# Interface substitutions in a minibinder against a Streptomyces phospholipase

The target is a phospholipase from Streptomyces.

Target sequence: MRLPERPGPRPATSATVPHQQLTHNSAYHVQRRLLHRCEELAGVEVSATRVSVPGAVGLHLTQAGEHGRPLEFAHAHPSYDGSWHVSLPAAEAASVVEAGWGEYHPLAGDRLPRGTVLLFAPRDAEESDVCFDVLKSAHAFASRTMRGSRD

Starting minibinder sequence: LDGFSVDELDMIANLLQAEIQRLVLLIKKAEKTDKELPKKLTAEKDAIQKIKFKILFAYNKKYGEQLRRNGDNRIPI

Backbone model:
Amino acid sequence: MRLPERPGPRPATSATVPHQQLTHNSAYHVQRRLLHRCEELAGVEVSATRVSVPGAVGLHLTQAGEHGRPLEFAHAHPSYDGSWHVSLPAAEAASVVEAGWGEYHPLAGDRLPRGTVLLFAPRDAEESDVCFDVLKSAHAFASRTMRGSRD
Amino acid sequence: LDGFSVDELDMIANLLQAEIQRLVLLIKKAEKTDKELPKKLTAEKDAIQKIKFKILFAYNKKYGEQLRRNGDNRIPI
């Protein structure tokens, strides 16, 4: 996955739990459109997060059929924030961080997988396209993980 | 701020962000035609941003307290 460098100043974050983007947040309409695009990914259902703050919404991947617990592989933070947490392969997470599109979750590599990244909120349609590419990668990673679950 | 619930703090943060975004758009528009107005609007936006920080700090503290009371399996990320 190749990413352009994110323009402009790096957002401030809480750098703690809950991990939040504090500045340079997105407008509501940008947030809504990105979430809508994610709803169209195969097997994705959008509902209340199981792991983040109230008002955050999770991207839940369902297995074939309706049995078992859906996997929340990403979530969108509330409207005042507009950033996402995503689970990515380690190499792709590094690319996102190196290009300035995100930072590692404070618990990445500890209580959370190494590839857990705060994806900075897109401020316009062009940035939303970049963020959507990252979210598609997280979706593909989750899909492989569910198909390849332990034997 | 102790008098506000988690839900109320969430609502306040969203309202503050909506105003911040309104000012961002006005600054962009004003920069095309004016040298002084963007400075005033930026100062207003920065002041509101500081209030939003205080609201989010209170929100995170109060929500963390609620998780402790209800058990520790739900640490927000």
């Amino acid at each position: 996955m190749r990413l352009p460098e994110r323009p402009g100043p790096r957002p401030a974050t809480s750098a703690t739990v809950p991990h939040q983007q504090l500045t340079h947040n997105s407008a509501y309409h940008v947030q809504r459109r990105l979430l809508h695009r994610c709803e169209e990914l195969a097997g994705v259902e959008v509902s209340a997060t199981r792991v983040s703050v109230p008002g955050a919404v999770g991207l839940h991947l369902t297995q074939a059929g309706e049995h078992g617990r859906p996997l929340e592989f990403a979530h969108a933070h509330p409207s005042y924030d507009g950033s996402w947490h995503v689970s990515l392969p380690a190499a792709e997470a590094a690319s996102v961080v190196e290009a300035g599109w995100g930072e590692y979750h404070p618990l990445a590599g500890d209580r959370l997988p190494r590839g857990t990244v705060l994806l900075f909120a897109p401020r316009d349609a062009e940035e939303s396209d970049v963020c959507f590419d990252v979210l598609k990668s997280a979706h593909a990673f989750a899909s492989r993980t569910m198909r390849g679950s332990r034997d | 701020l102790d008098g506000f619930s988690v839900d109320e703090l969430d609502m306040i943060a969203n309202l503050l962000q909506a105003e911040i975004q309104r000012l961002v758009l006005l600054i962009k528009k004003a920069e095309k035609t004016d040298k002084e107005l963007p400075k005033k609007l930026t100062a207003e936006k920065d002041a509101i941003q500081k209030i939003k920080f205080k609201i989010l700090f209170a929100y995170n503290k109060k929500y963390g307290e609620q998780l402790r009371r209800n058990g520790d399996n739900r640490i927000p990320i």

Every structure and binding outcome described here comes from computation, not from experiment.

## Helix contacts with the target loops at L22–A27 and Y80

Q49Y, in binder helix 2, is predicted to bind far more weakly than the starting design, which is the reference until a superior variant replaces it. Q49 forms a hydrogen bond with the backbone of target L22. A rigid aromatic ring may be too bulky for this position, but the variant cannot be placed reliably on the target, so its contacts are unknown.

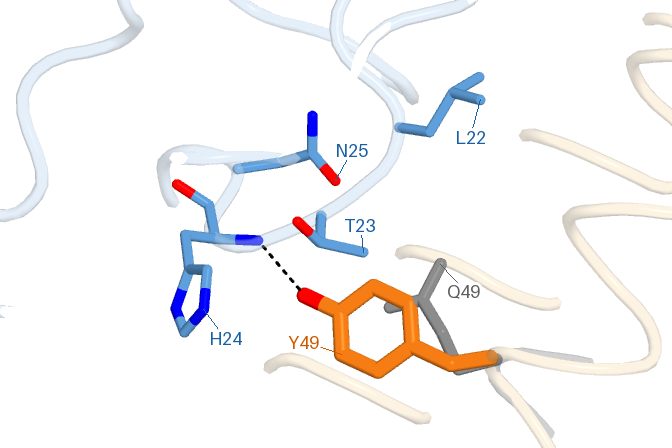
Q49Y is shown with the old side chain in gray, the new one in orange, and target L22, T23, H24 and N25 in blue. Each close-up shows one of several predicted models, with close polar atoms joined by dashes; the text goes by what most predictions agree on, which may be fewer bonds.

K52T, a turn further along helix 2, is a large predicted loss. K52 lies against target Y80 and hydrogen-bonds to its backbone and to target N25. Threonine is probably too short to reach these partners, although the variant has no dependable binding pose to confirm this.

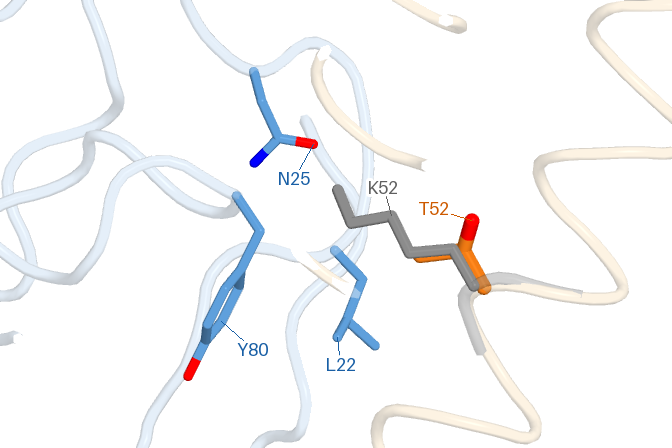
K52T is overlaid on the reference pose, with target L22, N25 and Y80.

In helix 1, Q21M is computed to be unfavorable. Q21 hydrogen-bonds to the backbone of target N25 and rests against target S26 and A27. Methionine has a similar length but no amide, which suggests that the polar group matters here. The variant's placement is again uncertain.

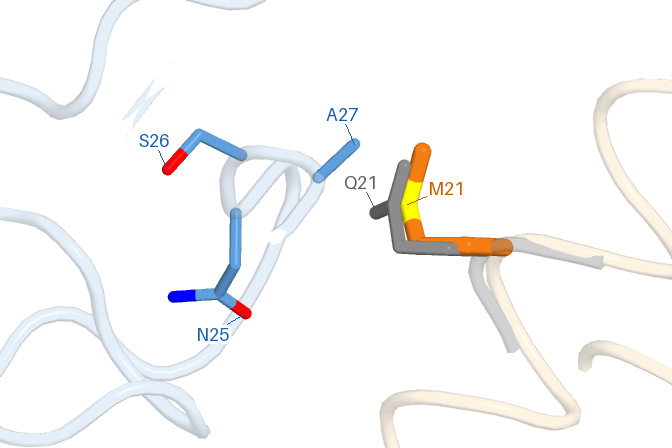
Q21M is shown beside target N25, S26 and A27.

A13D, also in helix 1, is predicted to weaken binding greatly. The methyl group of A13 sits against target Y80, where a larger, charged side chain would plausibly be crowded and lose access to water. With no reliable pose for the variant, this remains an inference.

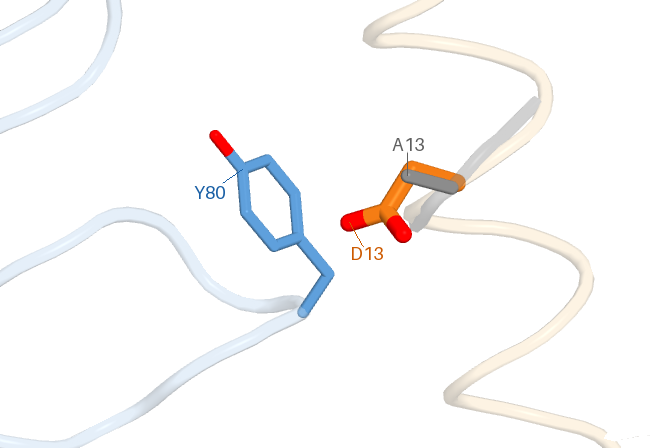
A13D is overlaid on the reference pose next to target Y80.

## Helix 2 and the C-terminal loop around target V51–P54

Y59R is predicted to bind more tightly and becomes the reference. In helix 2, Y59 contacts target V53 and hydrogen-bonds to the backbone of target P54. Arginine preserves these interactions and also lies against P54. Its flexible chain may follow the loop more closely than a ring does, while still offering a donor to the backbone carbonyl.

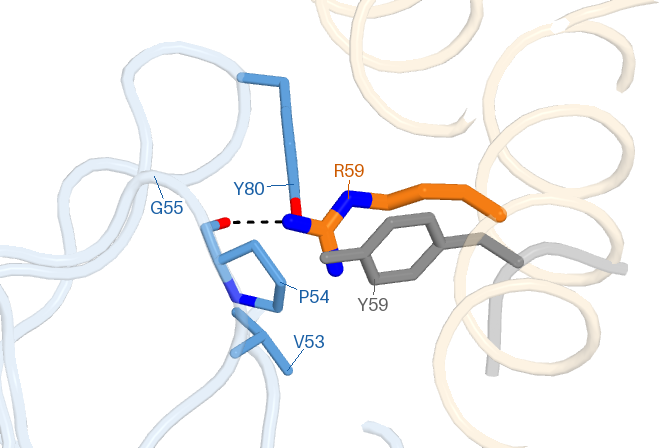
Y59R is shown with target V53, P54, G55 and Y80.

L56I, added to Y59R, is a predicted gain and is carried forward. Leucine and isoleucine each contact target Y80 from this helix 2 position, while elsewhere the backbone of binder I77 gains a hydrogen bond to target H105. The earlier branch point of isoleucine may seat the helix a little differently, but the local contacts do not explain the gain.

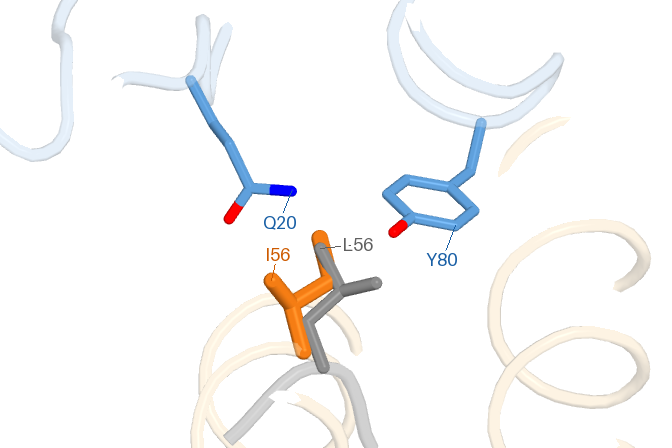
L56I is shown with target Q20 and Y80.

At the binder's C-terminus, I77F is inferior by the score. I77 fits among target V51, H75, H105 and L112, and its backbone hydrogen-bonds to H105 and to the backbones of target H19 and V51. Phenylalanine additionally reaches target S52 and H85, but the bonds to H19 and H105 disappear. Elsewhere, binder P76 leaves target S52, binder Q49 leaves target T23, and binder D10 meets target Y80. The ring appears to gain side-chain contact at the expense of backbone alignment.

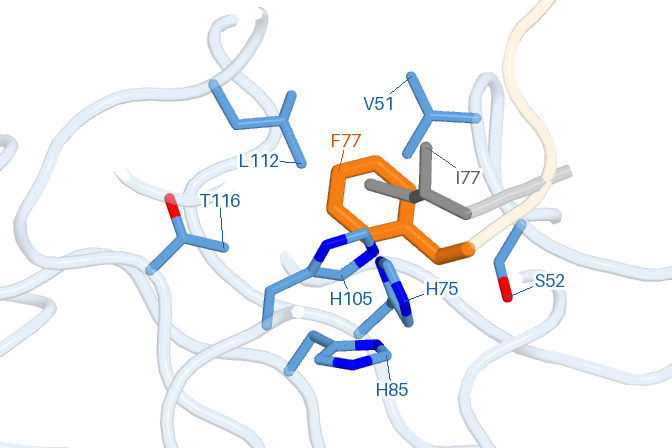
I77F is shown among target V51, S52, H75, H85, H105 and L112.

R59W is computed to be strongly unfavorable, so arginine stays. Tryptophan still touches target V53 and P54, but lacks the hydrogen bond to the P54 backbone that arginine and tyrosine make. Although binder K52 gains contact with target Y80, binder R74 loses its bond to the backbone of target R50, and binder I75 separates from target V17. Position 59 thus seems to need a well-placed donor more than a large surface.

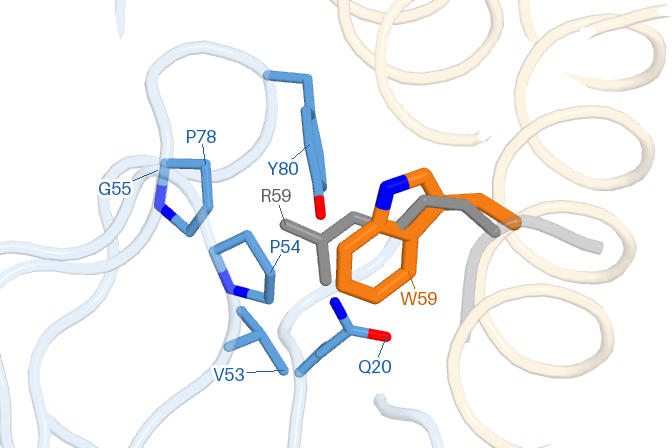
R59W is shown with target Q20, V53, P54, G55, P78 and Y80.

## Side chains around target Y80 and the P18–S26 loop

K52S leaves predicted binding about the same, and the reference is unchanged. Serine makes no persistent contact with the target, giving up lysine's hydrogen bonds to target N25 and the Y80 backbone. Binder Q17 takes over these partners, which may compensate. The contrast with K52T could reflect threonine's branching or the absence of Y59R+L56I from that variant, and the comparison cannot separate these causes.

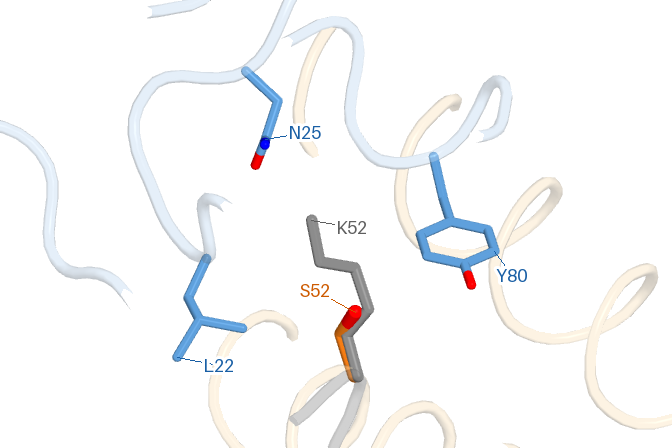
K52S is shown with target L22, N25 and Y80.

D10E, in helix 1, is predicted to strengthen binding greatly and joins Y59R+L56I in the reference. D10 only grazes target P54 and Y80, whereas glutamate settles against Y80. Binder Q17 also exchanges its contact with target N25 for a hydrogen bond to the backbone of target S26. Since the charge is unchanged, the reach of the extra methylene group is the likely source of the gain.

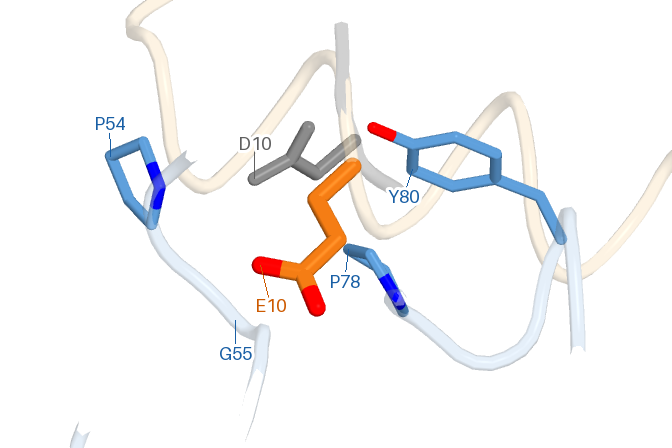
D10E is shown with target P54, G55, P78 and Y80.

In helix 2, N60V is computed to be roughly neutral and is not retained. N60 touches target P18 and hydrogen-bonds to target Q20, while valine keeps only the P18 contact. The bond to Q20 may contribute little overall, as is common for polar groups that can bond equally well to water.

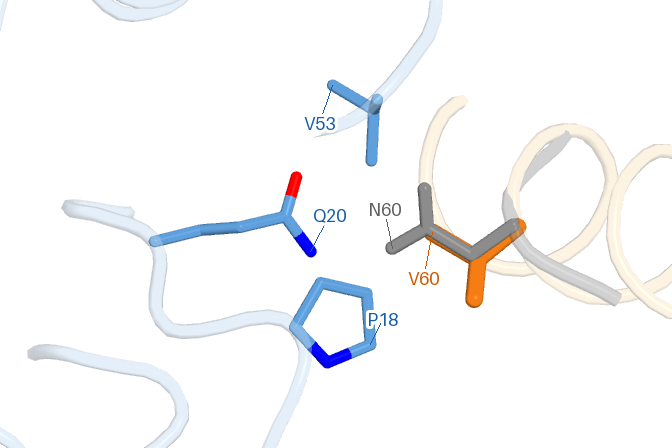
N60V is shown with target P18, Q20 and V53.

E10M is about level with the reference by the score, and glutamate remains. Methionine keeps the contact with target Y80 and extends to target G55 and P78, without a clear benefit. That an uncharged chain does as well supports the inference that length matters more than charge at position 10.

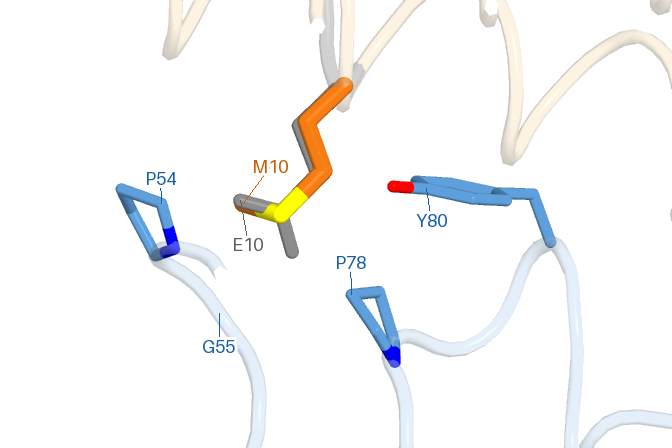
E10M is shown beside target P54, G55, P78 and Y80.

K52I produces no clear predicted change and is set aside. Isoleucine only brushes target Y80 and cannot form lysine's hydrogen bonds. As with serine, binder Q17 bonds to target N25 and the Y80 backbone instead, here releasing the backbone of target S26. Isoleucine branches at the same carbon as threonine, so branching alone is unlikely to account for the K52T result.

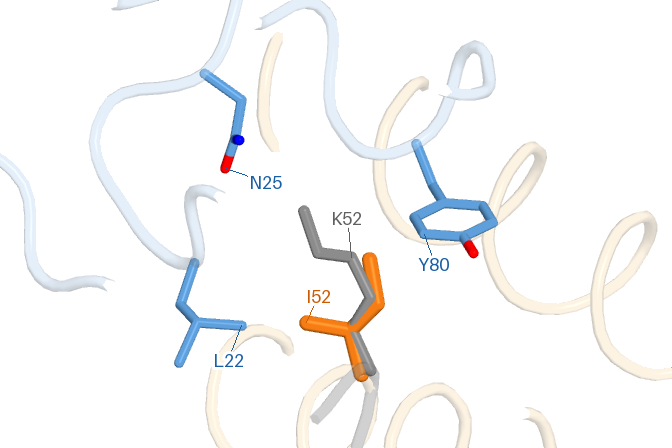
K52I is shown near target L22, N25 and Y80.

K52F is predicted to bind about as tightly as the reference, which keeps lysine. The ring lies against target L22 and Y80, and binder Q17 again moves from target S26 to lysine's former hydrogen-bond partners. Binder N14 loses contact with target S79, as does binder P76 with target V53. Very different side chains therefore seem acceptable at position 52 when Q17 can satisfy the target's polar groups.

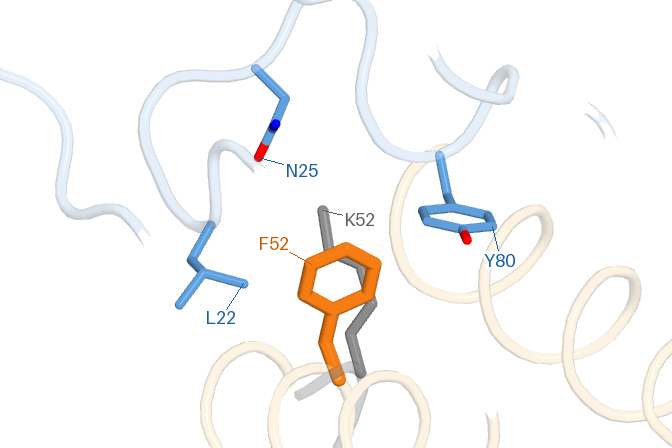
K52F is shown alongside target L22, N25 and Y80.

Q17Y, in helix 1, is a predicted loss. Q17 touches target Y80 and hydrogen-bonds to the backbone of target S26. Tyrosine keeps these interactions, adds hydrogen bonds to target Q31 and the Y28 backbone, and rests against target S26 and S79. However, binder V6, E10 and N14 lose their packing against target P54, Y80 and S79, respectively. The larger residue may displace the earlier turns of the helix, costing more than it adds locally.

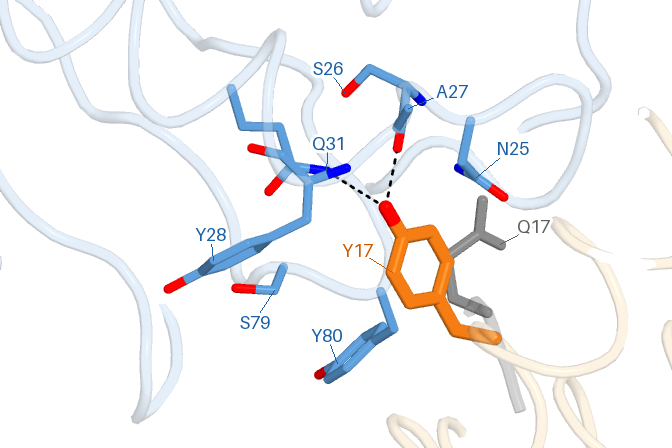
Q17Y is shown with target N25, S26, A27, Y28, Q31, S79 and Y80.

N14T, a turn earlier, makes little difference to computed binding and is not adopted. N14 lies against target S79 and hydrogen-bonds to the backbone of target Y80, whereas threonine hydrogen-bonds to S79. Binder Q17 and Q21 also lose their interactions with target S26. A small polar residue appears sufficient here, even with a different partner on the loop.

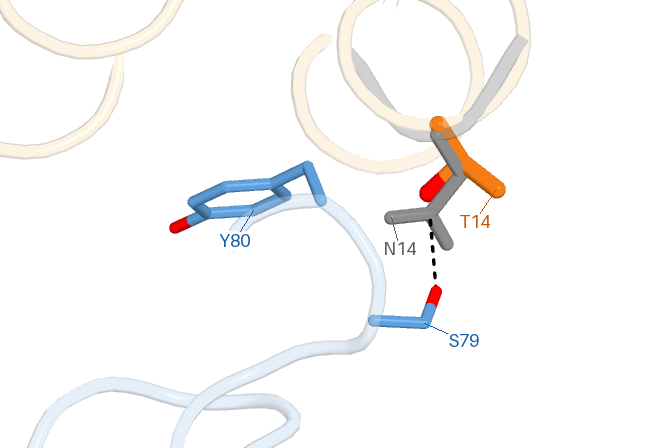
N14T is shown with target S79 and Y80.

## The C-terminal pocket and the face of helix 2

I77M is neither a clear predicted gain nor a loss, so isoleucine stays. Methionine contacts the same pocket residues and adds target H85, while binder P76 loses contact with target V53. Unlike phenylalanine, it preserves the backbone hydrogen bonds to target H19 and H105 as well as V51. A flexible chain can probably fill the pocket without pulling the terminal backbone out of place.

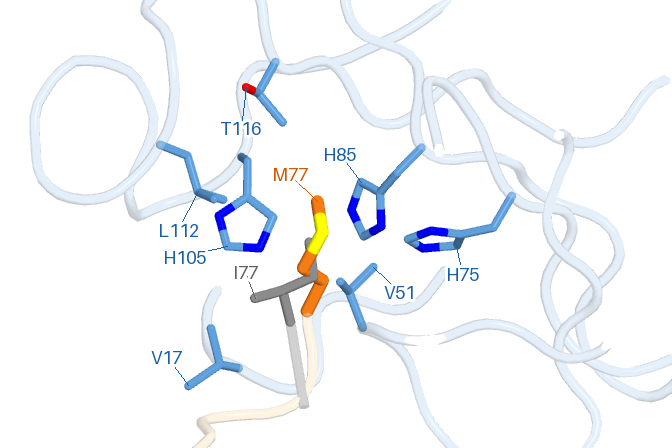
I77M is shown among target V17, V51, H75, H85, H105 and L112.

Q49M is comparable to the reference by the score and is not carried forward. Methionine keeps glutamine's contact with target T23 but not its hydrogen bond to the backbone of target L22, and binder Q17 loses its bond to target S26. The L22 bond thus appears dispensable in this background. The large predicted loss with Q49Y may owe more to ring shape, although that substitution is made in the starting design.

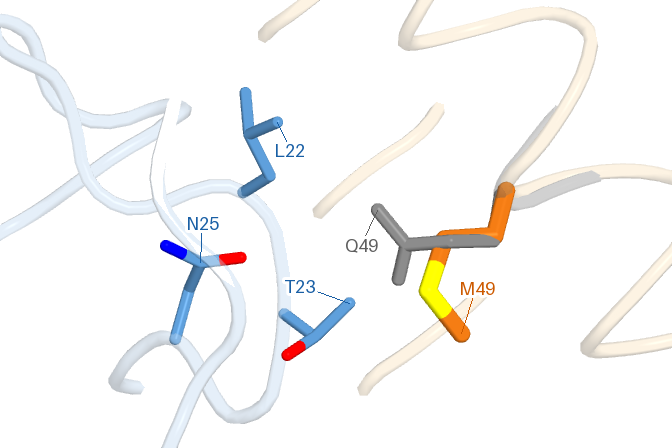
Q49M is shown with target L22, T23 and N25.

With I56V, predicted binding is essentially unchanged, and the reference stands. Valine maintains the contact with target Y80, while binder Q17 loses its bond to the backbone of target S26. Valine and isoleucine branch at the β-carbon and leucine does not, so shape may matter more than size at this position.

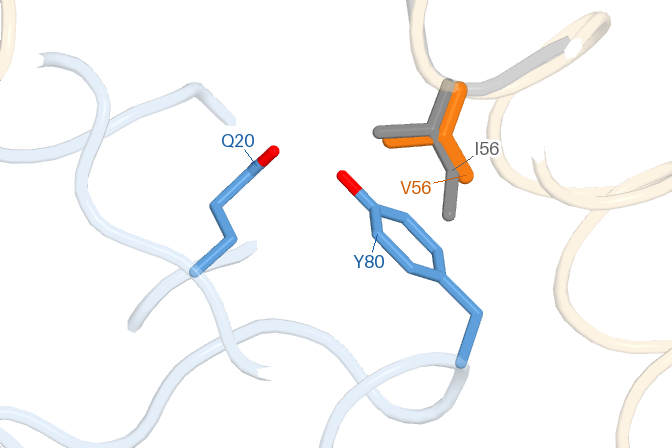
I56V is shown beside target Q20 and Y80.

## The interface as a whole

The best design overall is D10E+L56I+Y59R. It is predicted to bind far more tightly than the starting design, and its interface is modelled with confidence.

Final minibinder sequence: LDGFSVDELEMIANLLQAEIQRLVLLIKKAEKTDKELPKKLTAEKDAIQKIKFKIIFARNKKYGEQLRRNGDNRIPI

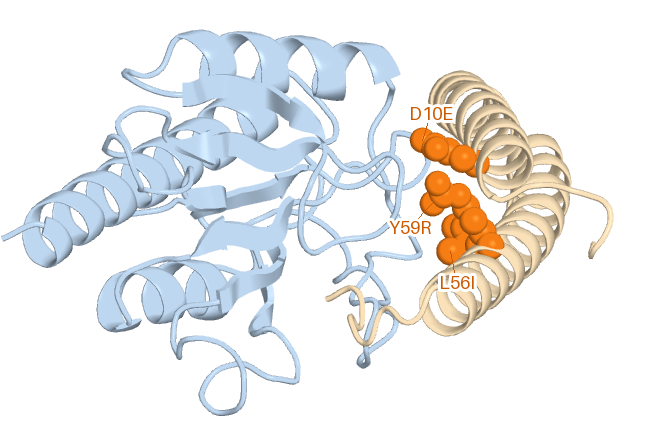
The final complex is shown with the target in pale blue, the binder in pale orange, and the side chains that differ from the start as orange spheres.

The predictions favor a binder that surrounds target Y80 from helices 1 and 2. This calls for a long side chain at binder position 10 (glutamate or methionine), a small nonpolar one at 13, and a β-branched hydrophobic one at 56 (isoleucine or valine). Hydrogen bonds to the target's loop backbones appear to complete the interface. Arginine is the best residue tried at binder position 59, where it bonds to the backbone of target P54 and, in the final model, to target Y80. Glutamine is favored at binder positions 17 and 21. At position 77, isoleucine or methionine fills the pocket formed by target V51, H75, H105 and L112 while keeping the backbone paired with target H19 and V51.

There is more latitude at binder positions 14, 49 and 60, which tolerate threonine, methionine and valine, respectively. Position 52 is also permissive in the later backgrounds, where binder Q17 can take over its hydrogen bonds. The predictions disfavor aspartate at 10 and, at least in the starting background, aspartate at 13, methionine at 21 and threonine at 52. They also disfavor the aromatic residues tried at 17, 49, 59 and 77. Even where a ring touches more of the target, it appears to be a poor exchange for backbone hydrogen bonds or the packing of neighboring residues.